Redesigning a nanobody against a TrmH family RNA methyltransferase, step by step

The target is a TrmH family RNA methyltransferase from Caulobacteraceae, and the stretch used here may be only one domain of it. The binder is a nanobody, a single antibody domain that contacts its target mainly through three loops, CDR1 to CDR3. Residues in both chains are numbered sequentially along the sequences shown, not by an antibody scheme.

Target sequence: MSDFAPPVVILDKPQLAENIGAVARVMANFGLVDLRLVAPRDGWPQDRAWASASGADWVLDDLRVFDSVAEAVSDLE

Starting design: QVQLQESGGGLVQAGDSLRLSCAASGRIDDETIMGWFRQAPGKEREFVAASFLKDYIADSVKGRFTISRNNAKNTVYLQMNSLKPEDTAVYYCVAIEVEKRPARRLLRVHPYWGQGTQVTVSS

Computed backbone of the complex, before any changes:
């Protein structure tokens, strides 16, 4: 059975804001929209992430932050 | 866990071509997104190209740059043609390791960066 909903992307314990932005940029290239951060080491938001996302700001604008992977995937089947 | 090493940068003149290589020294499989970002002095790091299921090239370099990869050698390449002074930057290879959980519609990602290689295009 095909799953037509785009998958959710989890980024676990990111530190560099540029990593978060780069992931968002790549997600936008592949039509992925739901980014979740687990325990980002320097917290969130980080202004530098938007710079590296370049044209994928909406991914960063809507992302969610969680304390654990278990919480981040709690709404997934 | 993936270590990346870029090579092929250098000083060239406008109109020249360069080919950058990025070799990975860890486990890389067909579920890894390989790509390139660049950072000019005083500017933010920006997307250049990525290769996964298909290739994506930034609009600013479309038609001039192409990306390719050799999974057997864990290597990605950036072919840069018709170089312009505005292409001057440090070019960073990125590997985004993807763990798929299809039953949960989940991708866990782990980005890794190389140290960068300098490309300088003189006018």
């Amino acid at each position: 059975m095909s799953d037509f909903a785009p998958p959710v992307v989890i980024l676990d314990k990111p530190q560099l804001a540029e990593n978060i932005g780069a992931v968002a940029r790549v997600m936008a290239n592949f039509g992925l929209v739901d980014l979740r951060l687990v325990a980002p080491r320097d917290g969130w938001p980080q202004d530098r992430a938007w710079a590296s996302a370049s044209g994928a700001d909406w991914v960063l604008d809507d992302l969610r932050v969680f304390d654990s992977v278990a919480e981040a995937v709690s709404d997934l089947e | 866990q993936v270590q990346l090493q870029e090579s092929g940068g250098g000083l060239v003149q406008a109109g020249d071509s360069l080919r950058l290589s990025c070799a990975a020294s860890g486990r890389i499989d067909d579920e890894t997104i390989m790509g390139w970002f660049r950072q000019a002095p005083g500017k933010e790091r920006e997307f250049v190209a990525a290769s996964f299921l298909k290739d994506y090239i930034a609009d600013s370099v479309k038609g001039r740059f192409t990306i390719s990869r050799n999974n057997a050698k864990n290597t990605v390449y950036l072919q840069m043609n018709s170089l312009k002074p505005e292409d001057t930057a440090v070019y960073y290879c990125v590997a985004i390791e993807v763990e798929k959980r299809p039953a949960r519609r989940l991708l866990r990602v782990h980005p890794y960066w190389g140290q960068g290689t300098q490309v300088t295009v003189s006018s």

In the starting design, CDR3 lies along a target strand. The backbones of Arg105, Leu107 and Val109 hydrogen-bond with the backbones of target Val8 and Ile10, while Arg108 forms a salt bridge with target Asp12. Leu106 packs against target Ile10 and Val73, and Pro111 against Leu11 and Asn19. On the other side, Ile33 in CDR1 and Phe52 and Tyr56 in CDR2 gather around target Phe30, and the Tyr56 side chain hydrogen-bonds to the backbone of Asn29. Framework residues Phe37, Glu44, Phe47 and Trp113 cover the helix around target Ala22.

Structures and outcomes alike are model predictions, so real binding could turn out differently in an experiment. Each design below is compared with the working design, the best one so far.

1. Problem: Phe52 in CDR2 rests on target Phe30. What happens if it gains a hydroxyl group, as p.Phe52Tyr? Solution: The mutation is predicted to be tolerated, with no clear change, and the working design stays as it was. Both side chains pack on target Phe30, probably because tyrosine keeps the aromatic ring.

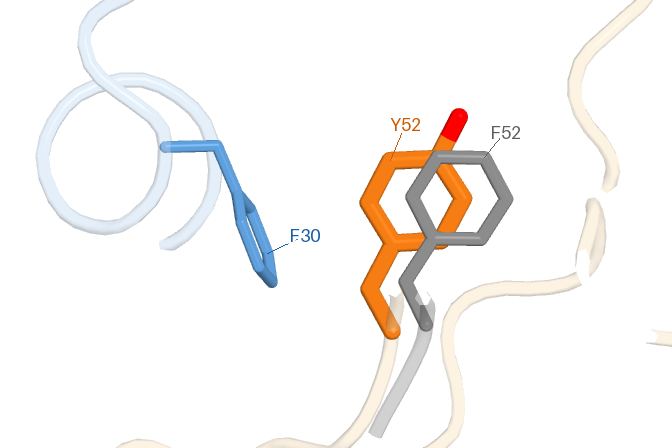
p.Phe52Tyr beside target Phe30, with the old side chain in gray, the new one in orange and the target's residues in blue. In every panel, a dashed line is a polar contact in that particular model; some don't hold up in repeat predictions, and the text doesn't count them.

2. Problem: Can proline serve in both CDR2 and CDR3, through p.Tyr56Pro and p.Leu107Pro? Solution: This design underperforms in silico and is set aside. Tyr56 had held target Asn29 and Phe30, while Leu107 packed on Pro7 and Val9 and paired its backbone with Val8 and Ile10. The model gives no reliable placement for either proline. Proline lacks a backbone N–H, which probably suits the paired strand at 107 poorly, but the two mutations are not separated.

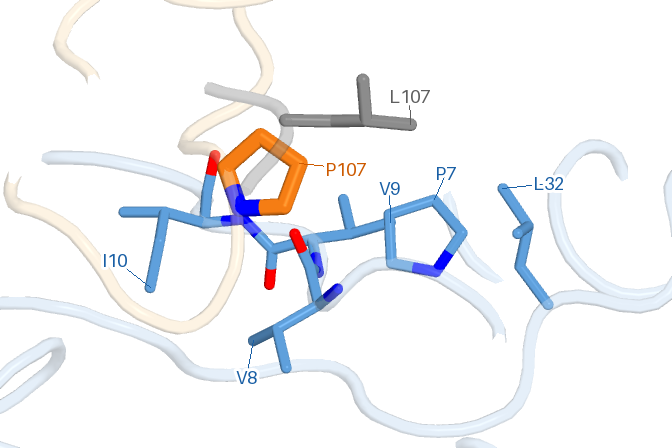
p.Leu107Pro laid onto the earlier design's pose, near target Pro7, Val8, Val9, Ile10 and Leu32.

3. Problem: What if two side chains change shape but stay nonpolar or become so, with p.Tyr56Val in CDR2 and p.Leu106Ile in CDR3? Solution: The pair is predicted to be advantageous, and both mutations enter the working design. Val56 keeps its packing on target Asn29 but gives up Tyr56's hydrogen bond and its contact with Phe30. Ile106 still touches Val73, exchanging Ile10 for Leu76. Nearby, Lys54 now packs on Phe30 and Ile96 on Val23, while Ile33 leaves Phe30. These mixed changes don't explain the gain, nor show which mutation matters.

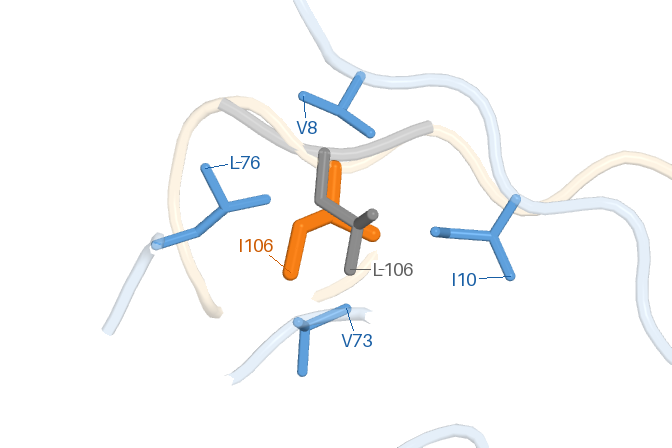
p.Leu106Ile among target Val8, Ile10, Val73 and Leu76.

4. Problem: Do a flexible side chain at 52 and a different positive charge at 108 serve as well, as p.Phe52Met and p.Arg108Lys? Solution: Together they are predicted to be tolerated, ending level with the working design, which is kept. Met52 still packs on target Phe30. Arg108 had packed on Ile10 and Val69; Lys108 touches Ile10 and Asp12 and forms a salt bridge with Asp12. The retained positive charge opposite that acid probably helps to make the exchange harmless.

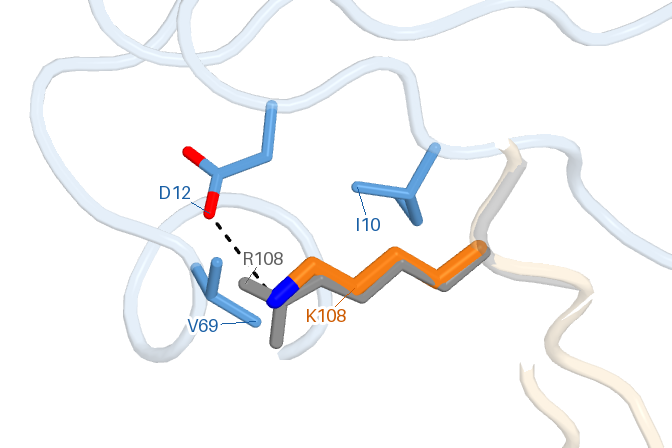
p.Arg108Lys near target Ile10, Asp12 and Val69.

5. Problem: How much do two CDR3 side chains matter, if p.Arg105Leu removes a charge and p.Pro111Gly removes a side chain altogether? Solution: The pair is predicted to be strongly damaging, falling far behind the working design, and neither is kept. The Arg105 side chain had hydrogen-bonded to the backbone of target Pro6, while its own backbone paired with Val8. Pro111 had packed on Leu11, Asn19 and Val23. Neither replacement is placed reliably. Leucine cannot make the arginine's polar contact and glycine has nothing to pack with, a likely but unseparated pair of losses.

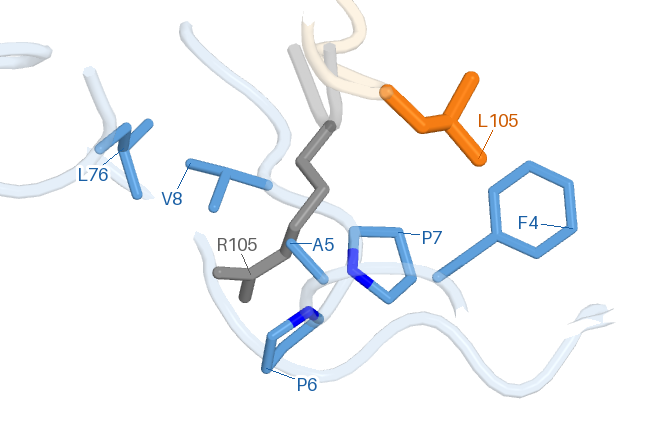
p.Arg105Leu near target Phe4, Ala5, Pro6, Pro7, Val8 and Leu76.

6. Problem: Val56 is already small. Can it shrink further, as p.Val56Ala? Solution: By the model, this design is about as likely to bind as the working design, so valine stays. Both side chains pack on target Asn29, which suggests that little bulk is needed here.

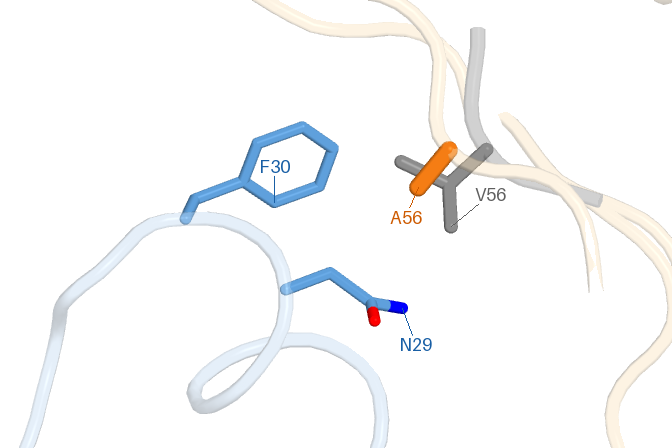
p.Val56Ala beside target Asn29 and Phe30.

7. Problem: Arg101 in CDR3 makes no steady contact with the target. What does a nonpolar side chain do there, as p.Arg101Leu? Solution: It outperforms the working design in silico and is carried forward. Yet Leu101 makes only a faint contact with target Val69, and elsewhere Ile96 loses Val23, Leu107 loses Val9 and Pro111 loses Asn19. The contacts don't account for the improvement.

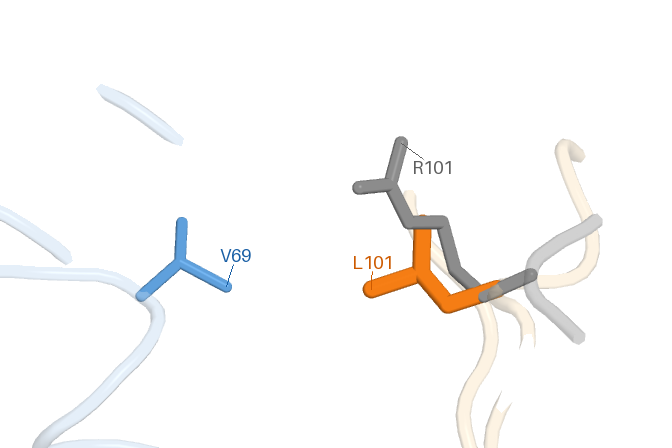
p.Arg101Leu near target Val69.

8. Problem: Can a run of CDR3 be rewritten at once, with p.Arg105Tyr, p.Leu107Glu and p.Arg108Phe? Solution: The design comes out behind in the prediction, and the working design stands. The binder shifts on the target. Tyr105 packs on Val8, Ile10, Val73 and Leu76, and Phe108 on Val9, Val23 and Met27, but Arg108's salt bridge with Asp12 is gone. Ile106 also leaves Val73 and Leu76. Glu107 now sits close to Asp12, and this meeting of two negative charges is a plausible part of the penalty, though three mutations arrived together.

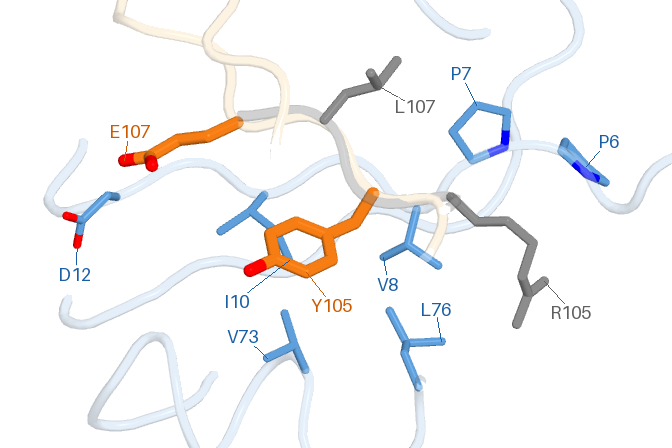
p.Arg105Tyr and p.Leu107Glu among target Pro6, Pro7, Val8, Ile10, Asp12, Val73 and Leu76.

9. Problem: Does it matter which positive side chain sits at position 54 in CDR2, if p.Lys54Arg is made alone? Solution: The mutation is predicted to be tolerated without a clear gain or loss, and lysine remains. Lys54 had packed on target Phe30, whereas the Arg54 side chain hydrogen-bonds to the backbone of Asn29. One contact seems to stand in for the other.

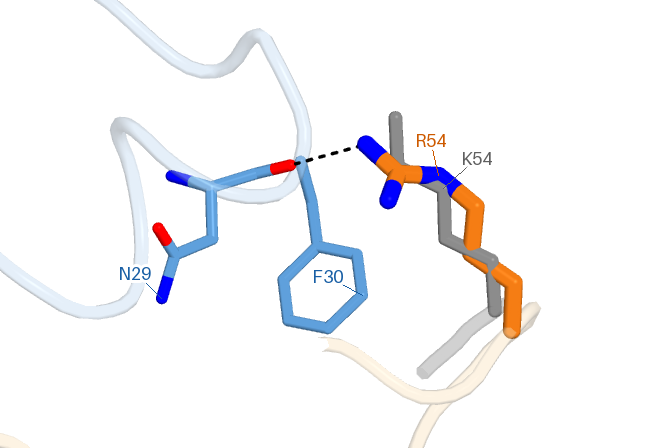
p.Lys54Arg beside target Asn29 and Phe30.

10. Problem: What if p.Lys54Arg returns in company, with p.Leu107Phe and p.Pro111Leu in CDR3? Solution: The trio is predicted to boost binding, and all three mutations join the working design. Arg54 again bonds to the backbone of target Asn29. Phe107 keeps leucine's packing on Pro7 and its backbone pairing with Val8 and Ile10. Leu111 holds Val23 and reaches Asn19 and Ala22, giving up Leu11, while Phe47 gains Val26. Since p.Lys54Arg alone changed little, the gain probably involves the larger nonpolar side chains at 107 or 111, but which one is unresolved.

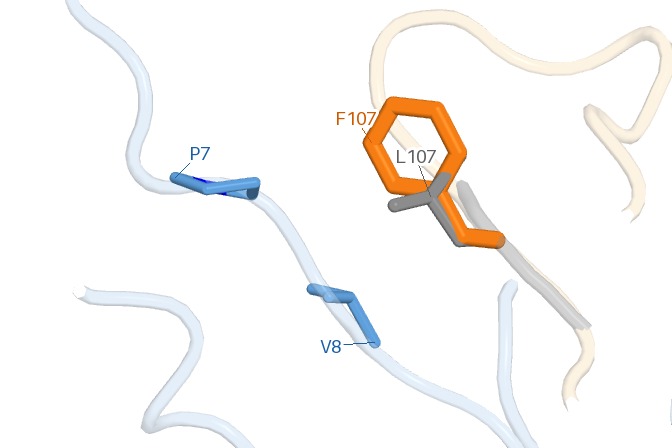
p.Leu107Phe near target Pro7 and Val8.

11. Problem: Are the side chains at 106 and 107 replaceable, with p.Ile106Pro and p.Phe107Ala? Solution: This design is less likely to bind, by the model, and is not adopted. Pro106 still packs on target Val73 and Leu76, and Ala107 keeps the backbone pairing with Val8 and Ile10, but the packing of Phe107 on Pro7 disappears. Alanine is probably too small to replace it, though proline's share is unknown.

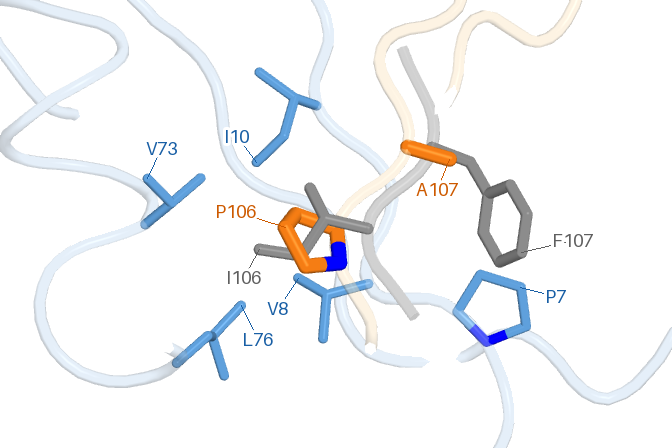
p.Ile106Pro and p.Phe107Ala near target Pro7, Val8, Ile10, Val73 and Leu76.

12. Problem: Ile96 in CDR3 packs on target Val26 and Met27. Would its isomer do the same, as p.Ile96Leu? Solution: The prediction shows no clear difference, so isoleucine stays for now. Leu96 keeps both contacts and adds Val23. The two side chains are alike in size and polarity, which fits the even result.

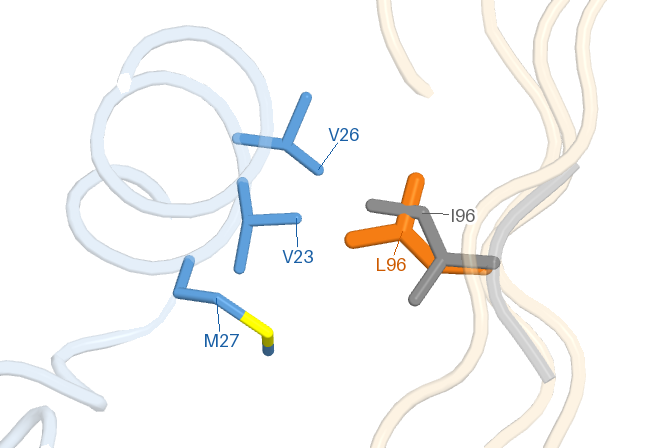
p.Ile96Leu among target Val23, Val26 and Met27.

13. Problem: Does position 106 have room for something smaller still, as p.Ile106Val? Solution: The mutation comes out ahead in the prediction and becomes part of the working design. Val106 keeps target Val73 and exchanges Leu76 for Val8. Arg105 also gains a salt bridge with Asp3. A shorter side chain may simply fit better here, though the contacts don't prove it.

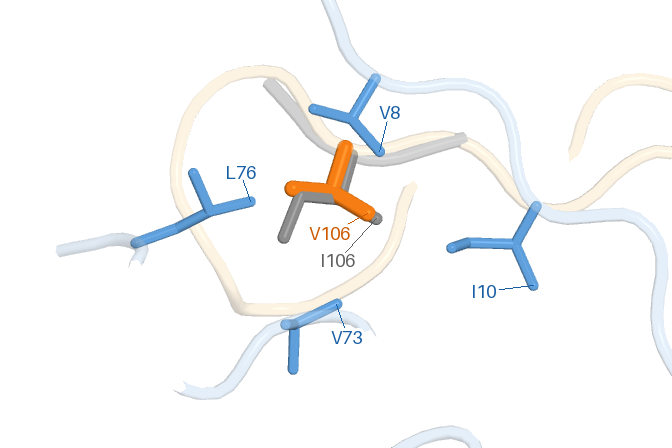
p.Ile106Val among target Val8, Ile10, Val73 and Leu76.

14. Problem: What does p.Ile96Leu do when p.Val98Leu is added in the same loop? Solution: The pair is predicted to be advantageous, and both mutations are kept. Leu96 holds the same target residues as Ile96: Val23, Val26 and Met27. Val98 had no steady contact, whereas Leu98 packs on Met27, as Val109 now does too. Against this, Arg105 loses its salt bridge with Asp3 and Leu111 loses Ala22. Because p.Ile96Leu alone was neutral in an earlier working design, the longer side chain at 98 is the likelier contributor.

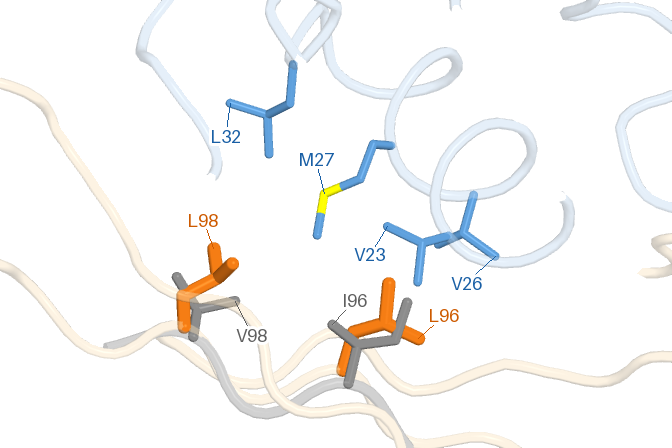
p.Ile96Leu and p.Val98Leu near target Val23, Val26, Met27 and Leu32.

15. Problem: Can three sites be simplified together, with p.Glu31Leu in CDR1, p.Val56Ala in CDR2 and p.His110Ser in CDR3? Solution: The trio is predicted to be tolerated, level with the working design, which is left unchanged. Residues 31 and 110 have no steady target contact before or after, and Ala56 packs on target Asn29 and Phe30 just as Val56 did. With so little changed directly, an even result is unsurprising.

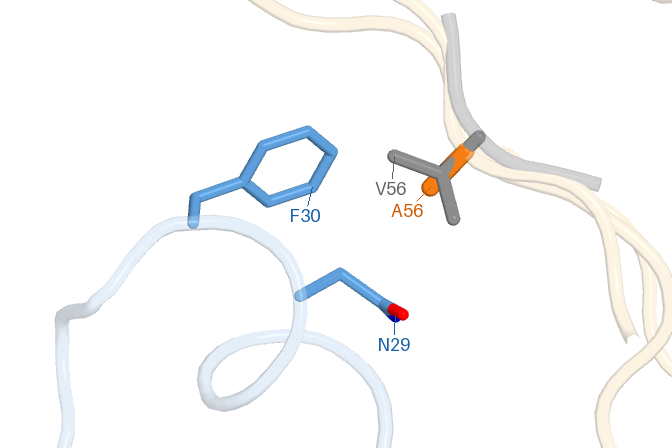
p.Val56Ala beside target Asn29 and Phe30.

16. Problem: Val109 packs on target Val9, Leu11 and Met27, and its backbone pairs with Ile10. How much does the side chain add, if trimmed by p.Val109Ala? Solution: In silico, the mutation makes no clear difference, and valine is retained. Ala109 loses the packing but keeps the backbone pairing, which may be what matters more at this position.

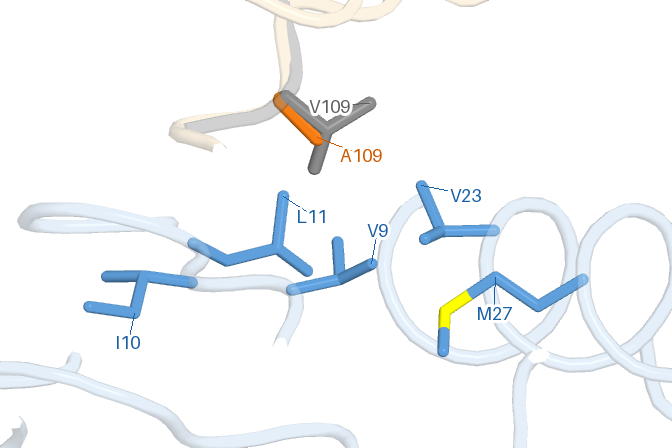
p.Val109Ala among target Val9, Ile10, Leu11, Val23 and Met27.

17. Problem: Does p.Val56Ala, made alone, behave differently now that the surrounding loops have changed? Solution: It is again predicted to be neutral, and Val56 stays. Both side chains pack on target Asn29 and Phe30, and Arg54 adds a contact with Phe30. The smaller nonpolar residue still appears sufficient.

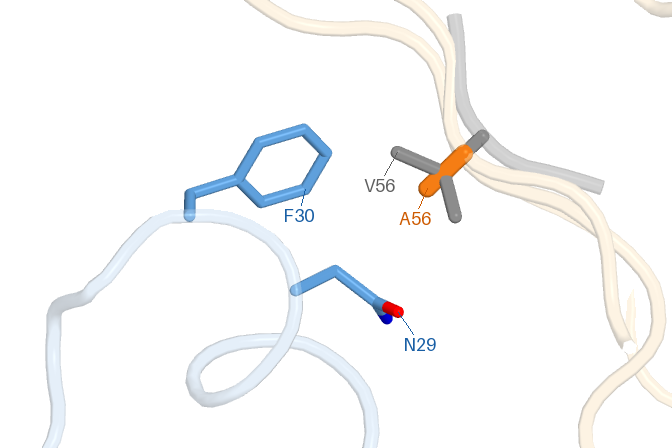
p.Val56Ala beside target Asn29 and Phe30 in the later working design.

18. Problem: Arg104 forms a salt bridge with target Asp3. What if p.Arg104Leu removes that charge while p.Val106Ile restores the earlier isoleucine? Solution: The pair is predicted to diminish binding, and the working design is kept. Leu104 has no steady contact, and Ile106 exchanges Val8 for Leu76 while holding Val73. Losing a positive charge opposite Asp3 probably hurts, but the return to isoleucine may contribute as well.

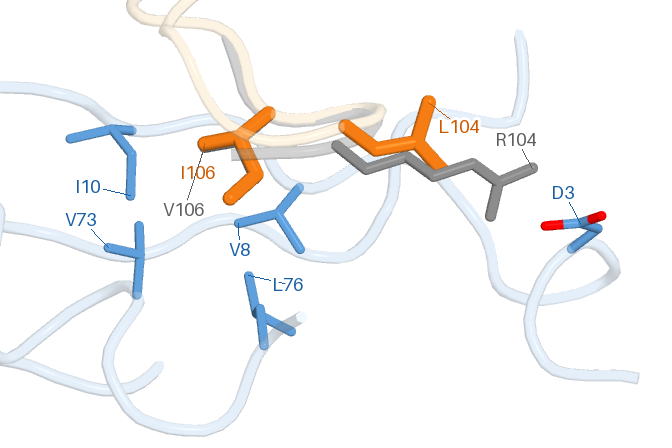
p.Val106Ile and p.Arg104Leu near target Asp3, Val8, Ile10, Val73 and Leu76.

The best design is therefore the one reached with p.Ile96Leu and p.Val98Leu. It also carries p.Tyr56Val, p.Arg101Leu, p.Lys54Arg, p.Leu107Phe, p.Pro111Leu and, at position 106, valine in place of the original leucine. It is predicted to be far better than the starting design.

Final design: QVQLQESGGGLVQAGDSLRLSCAASGRIDDETIMGWFRQAPGKEREFVAASFLRDVIADSVKGRFTISRNNAKNTVYLQMNSLKPEDTAVYYCVALELEKLPARRVFRVHLYWGQGTQVTVSS

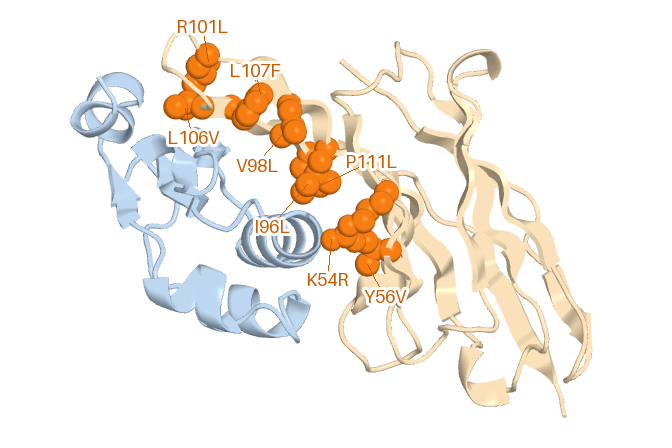
The whole final complex, with the target in pale blue, the binder in pale orange and the side chains that differ from the start as orange spheres.

What does this target want from a binder? The predictions favor a CDR3 strand that pairs its backbone with target Val8 and Ile10, so proline is a risk at 106 and 107, although it was tried only alongside other mutations. Position 107 favors a large nonpolar side chain against Pro7; alanine and glutamate there both appeared in weaker designs. Position 106 favors compact valine over isoleucine.

Positive charge suits the acidic spots: arginine at 104 facing Asp3, and arginine or lysine at 108 facing Asp12. Arginine is also the safer choice at 105, since both designs that replaced it fell behind, though never through that mutation alone. Around Val23, Val26 and Met27, leucine works at 96 and probably helps at 98. Position 111 seems to want a nonpolar side chain rather than glycine, and leucine at 101 is favored for reasons the contacts leave open.

CDR2 is more forgiving. Position 52 accepts phenylalanine, tyrosine and probably methionine against Phe30, position 54 accepts lysine or arginine, and position 56 needs only a small nonpolar residue. The main things to avoid are negative charge near Asp12, lost positive charge near Asp3, and breaks in the paired strand.